Binder design against an Actinomycetes PemK/MazF family toxin

A tryptophan in a loop was the most distinctive residue of the site on this target, a type II toxin-antitoxin system PemK/MazF family toxin from Actinomycetes. The site ran from that loop across strand residues to a helical surface rich in leucine and methionine and edged with acidic side chains. All structures and binding effects described here were inferred by computation, and none was observed in an experiment.

Target sequence: MSRTPRPGDIFYVTDVSLSLPPEDDREVHASRRPCLILSCEEKNSQPGWPILLIAPISSSTNRRTQYCVKLGAGEGNLPRKCWVRVPAVQPLAKDDISDYLGSISQARLEEVQAGLMMYMGIDLASTEEELGSAGITFDPSL

Starting binder sequence: MTPYEKLQSASAEVARALIEELRERLRRVERAFPGDRFIVDFASDLYGANIDLLERHLERLAQ

The starting binder had 63 residues and three helices, the third of which supplied most of the interface. Each mutant carried a single swap and was compared with the baseline, meaning the best design up to that point.

The A49I mutant, in the binder's third helix, was predicted to perform better against the target than the baseline. Alanine had only grazed target L38, Q113 and L116, whereas isoleucine rested against them, so the larger hydrophobic side chain probably filled underused space. Nearby, binder F38 and F42 left target P91 and gained contact with target W49. The swap was carried forward.

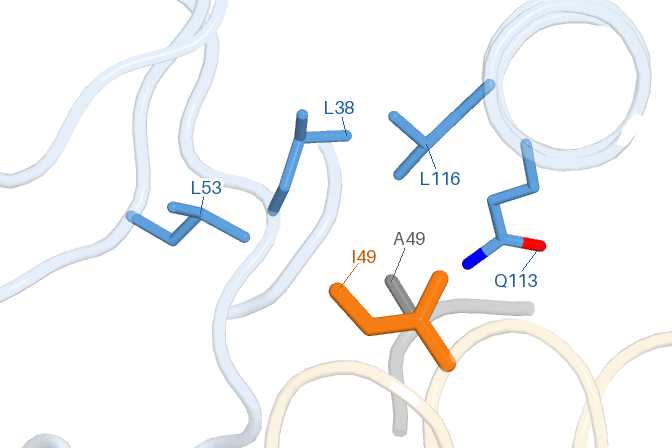
A49I, with the old side chain in gray, the new one in orange, and target L38, L53, Q113 and L116 in blue. Each close-up shows one of several predicted models, with close polar atoms joined by dashes; some don't hold up in repeat predictions, and the text doesn't count them.

Following D41F, also in the third helix, the target was expected to be bound about as well as by the baseline. Aspartate had lain against target W49, and phenylalanine kept that contact while reaching target K43. An aromatic ring can pair well with tryptophan, but here it brought no clear benefit, and the baseline stood.

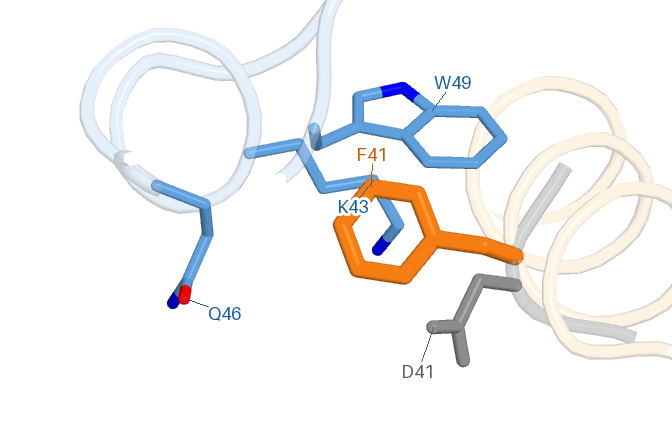
D41F with target K43, Q46 and W49.

With R56E included, the binder was predicted to underperform the baseline. This third-helix arginine had formed a salt bridge with target E110 and a hydrogen bond with target Q113. The mutant could not be placed on the target with confidence, so its contacts were unknown. Putting a negative charge where a positive one had faced E110 was a plausible cause, and arginine stayed.

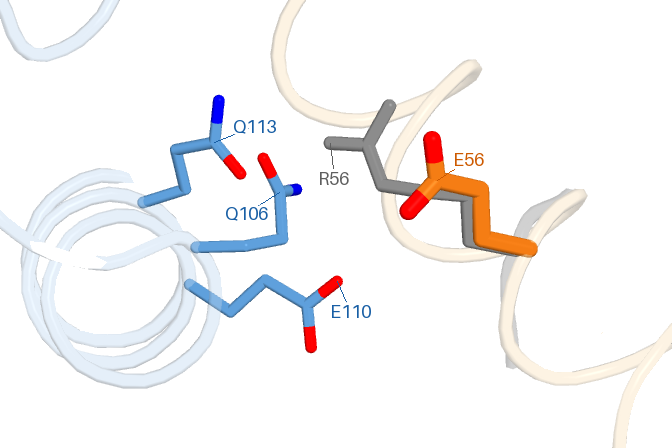
R56E with target Q106, E110 and Q113.

The N50I mutant was a keeper, with better computed binding. Asparagine, in the middle of the third helix, had touched target M117, and isoleucine extended this to target L116 and I122, although binder I49 lost its own contact with L116. A nonpolar side chain likely suited these greasy neighbors better than an amide in need of hydrogen-bond partners. The baseline now held A49I and N50I.

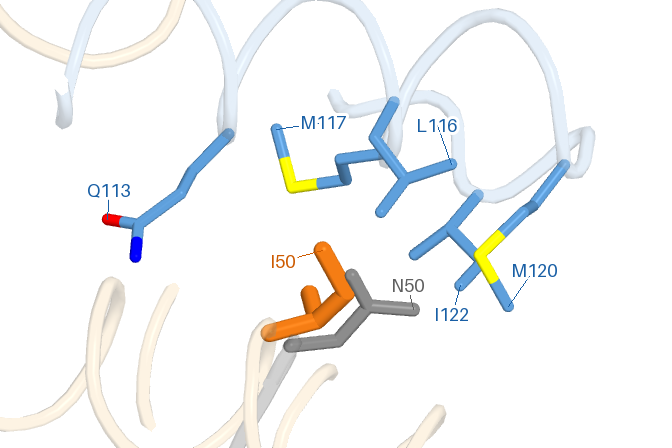
N50I with target Q113, L116, M117, M120 and I122.

For predicted binding, L18A in the binder's second helix was highly beneficial. Leucine had leaned on target L124 and T127, while alanine only brushed target I122 and L124. The new contacts appeared elsewhere: binder L7 and V14 met target L124, and binder K6 formed a salt bridge with target D123. Binder A17 and I50 meanwhile lost touch with target L131 and I122, respectively. Removing bulk may have let this part of the target settle more comfortably against the first and second helices. L18A joined the baseline.

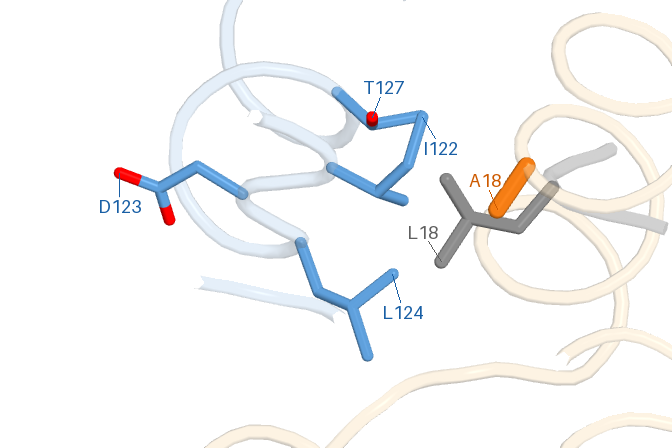
L18A with target I122, D123, L124 and T127.

The D41S mutant performed on par with the baseline in the predictions. Serine preserved the contact with target W49 and added a hydrogen bond to target K43. Since acidic, aromatic and small polar residues all fared alike, binder position 41 appeared permissive. Aspartate was retained.

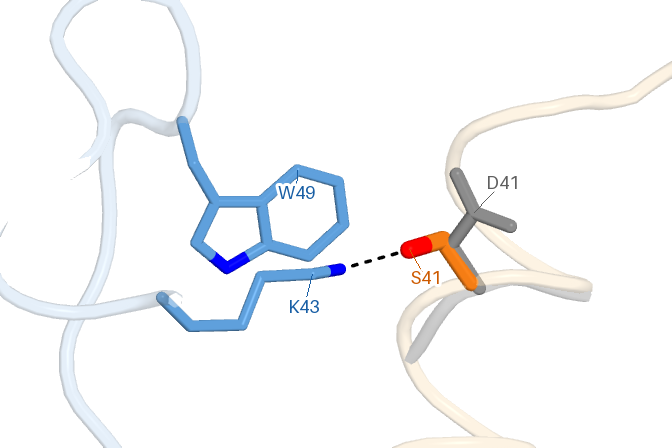
D41S with target K43 and W49.

After L22A, in the second helix, modelled binding was about as good as the baseline's. Leucine had sat against target I122, which alanine scarcely reached. Binder R25 gained a hydrogen bond to the backbone of target G121 and binder I50 met target M120, while binder A10 lost target L124. The leucine's full bulk seemed dispensable, but the swap was not adopted.

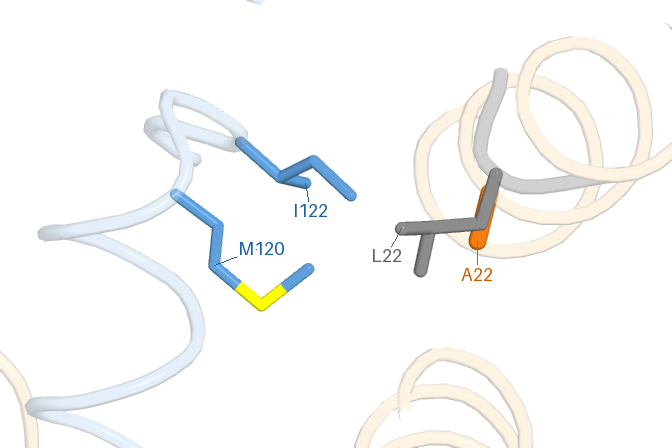
L22A with target M120 and I122.

With L22Q at the same position, the binder was expected to fall far short of the baseline. Glutamine still touched target I122, but binder E21 no longer did, and the contacts of binder K6 with target D123 and binder A10 with target L124 disappeared. New contacts from binder D45 and I50 did not make up the difference. Because alanine had been tolerated, the likely problem was a polar amide in a hydrophobic spot rather than the loss of leucine. The swap was discarded.

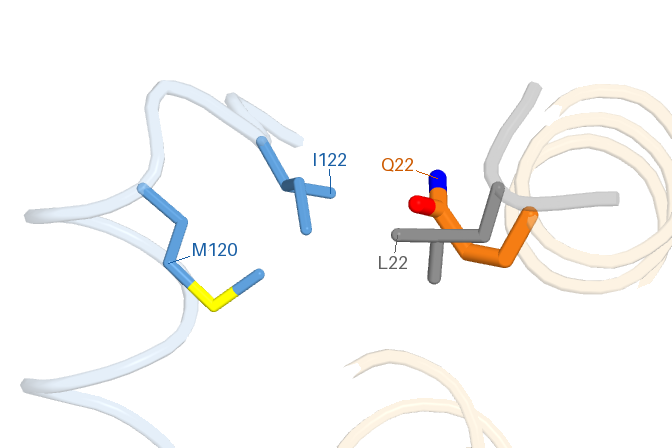
L22Q with target M120 and I122.

The F38L mutant brought no predicted gain or loss. Phenylalanine, early in the third helix, had covered target W49, P50 and I51, and leucine reached only W49. The ring's wider coverage apparently added little, and the baseline was unchanged.

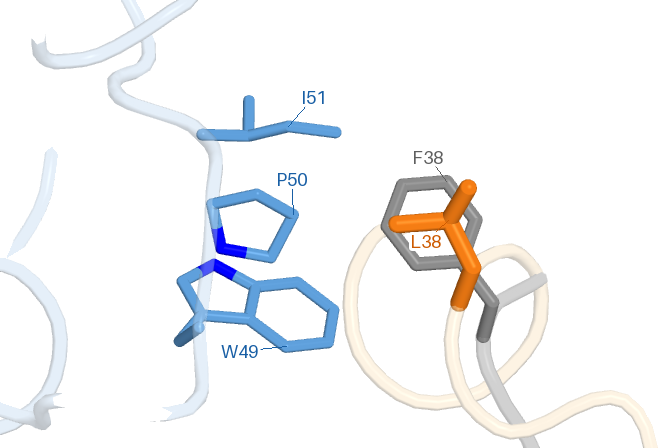
F38L with target W49, P50 and I51.

For computed binding, D45E in the third helix was inconsequential. Aspartate had formed a salt bridge with target K43. The longer glutamate gave up that bridge but stayed against K43, touched target S39 and C40, and hydrogen-bonded to the C40 backbone. One polar interaction may simply have replaced another, and aspartate was kept.

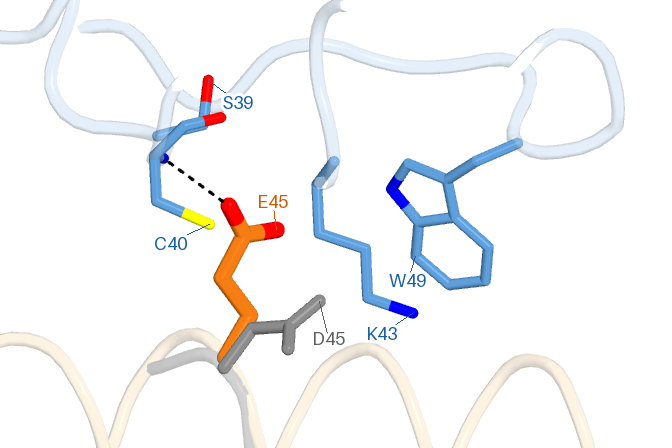
D45E with target S39, C40, K43 and W49.

The P3R mutant, at the start of the first helix, was predicted to perform far worse than the baseline. Proline had nestled against target A114, G115 and M118. Arginine kept M118 and reached target Y67 but left A114 and G115, and binder K6 and A10 lost their contacts with target D123 and L124. Alanine and glycine offer a shallow surface that a compact ring can approach closely, so a long, charged side chain probably disturbed the seating of the helix. Proline stayed.

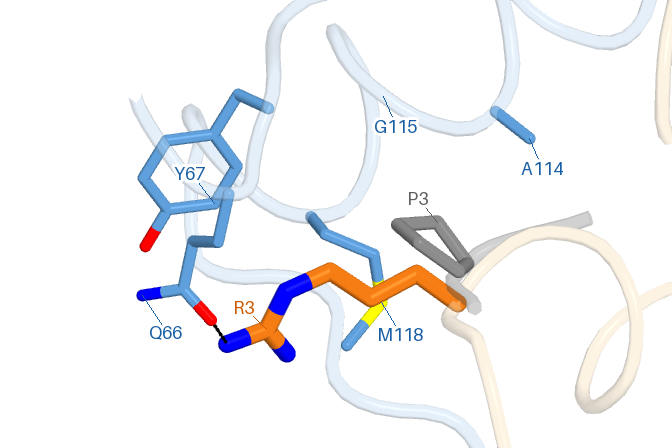
P3R with target Q66, Y67, A114, G115 and M118.

Following F42M, in the third helix, the target was expected to be bound as well as before. Phenylalanine had touched target W49, I51 and L53, and methionine retained W49 and I51. A flexible hydrophobic chain seemed an adequate substitute for the ring, though it gave no reason to change the baseline.

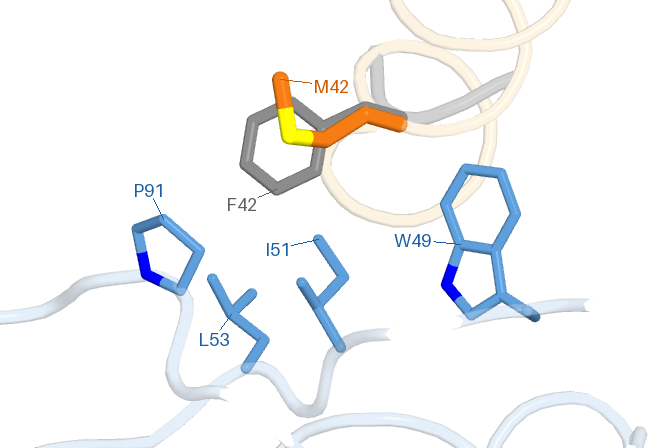
F42M with target W49, I51, L53 and P91.

Carrying R25E in its second helix, the binder was predicted to trail the baseline. Arginine had hydrogen-bonded to the backbone of target M120 and lain along target I122. Glutamate made no lasting contact with the target, and binder E21 also lost I122. The shorter, acidic side chain cannot donate a hydrogen bond to a backbone carbonyl, which may explain the decline. The swap was dropped.

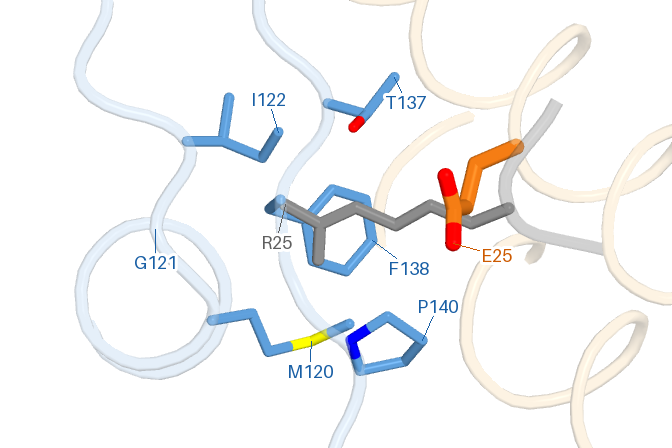
R25E with target M120, G121, I122, T137, F138 and P140.

The K6A mutant, in the first helix, showed neither gain nor loss in modelled binding. Lysine's salt bridge with target D123 and its contact with target A125 gave way to a faint touch on target L124. This suggested that the bridge alone accounted for neither the gain from L18A nor the losses from L22Q and P3R. Lysine remained in the baseline.

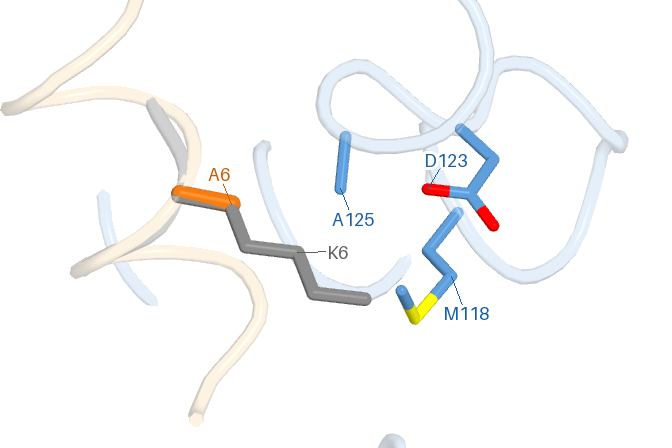
K6A with target M118, D123 and A125.

For predicted binding, A17H in the second helix made little difference. Histidine rested against target T127 and L131, which alanine had only skimmed. Extra contact toward the edge of the interface apparently counted for little, and the swap was not kept.

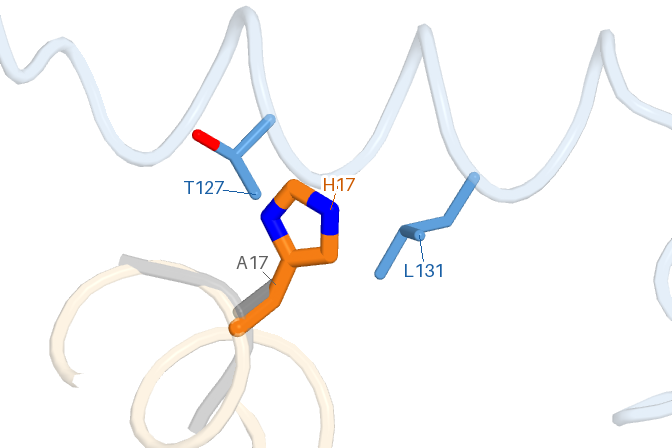
A17H with target T127 and L131.

The D45N mutant was computed to perform on a level with the baseline. Asparagine stayed against target K43 but, being neutral, lost the salt bridge. Together with D45E, this implied that the bridge was not essential. Aspartate again remained.

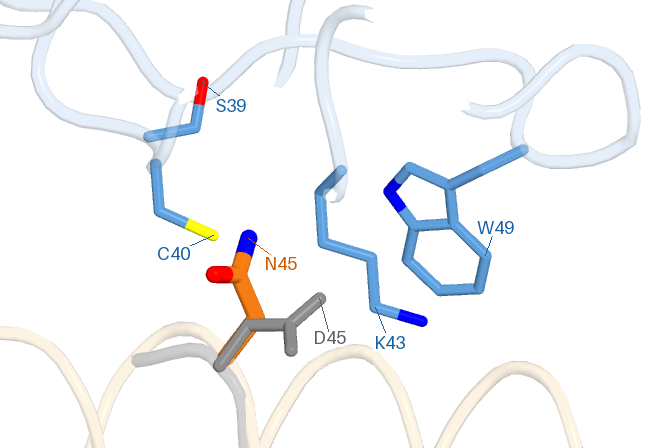
D45N with target S39, C40, K43 and W49.

The best design overall combined A49I, N50I and L18A. It was predicted to bind far better than the starting design, and its interface was modelled with confidence.

Final binder sequence: MTPYEKLQSASAEVARAAIEELRERLRRVERAFPGDRFIVDFASDLYGIIIDLLERHLERLAQ

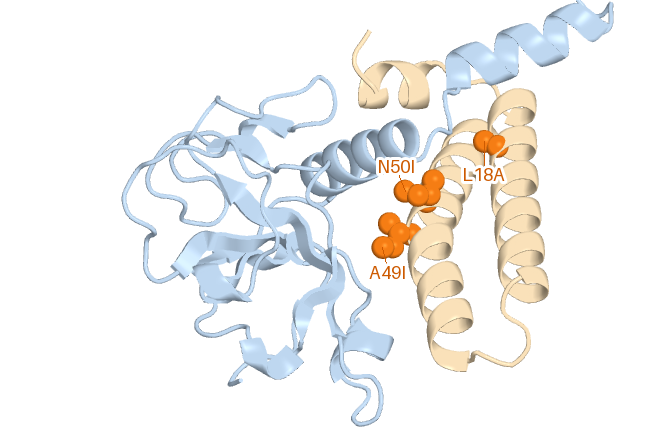
The whole final complex, with the target in pale blue, the binder in pale orange and the side chains that differ from the start as orange spheres.

The predictions favored a binder with branched hydrophobic side chains at positions 49 and 50, facing target L38, Q113, L116 and M117, and a small residue at position 18, near target I122 and L124. They also favored keeping binder P3 against target A114, G115 and M118, binder R25 at the backbone of target M120, and binder R56 opposite target E110 and Q113. Binder position 22 did best with a nonpolar residue, either leucine or alanine. Around target W49 and K43 there was more freedom: binder positions 38 and 42 accepted the other hydrophobic residues tried, and positions 41 and 45 did not need their charge. Swaps at binder positions 6 and 17 also mattered little. The things to avoid, according to the predictions, were glutamate at binder position 25 or 56, glutamine at 22, arginine at 3 and the bulk of leucine at 18.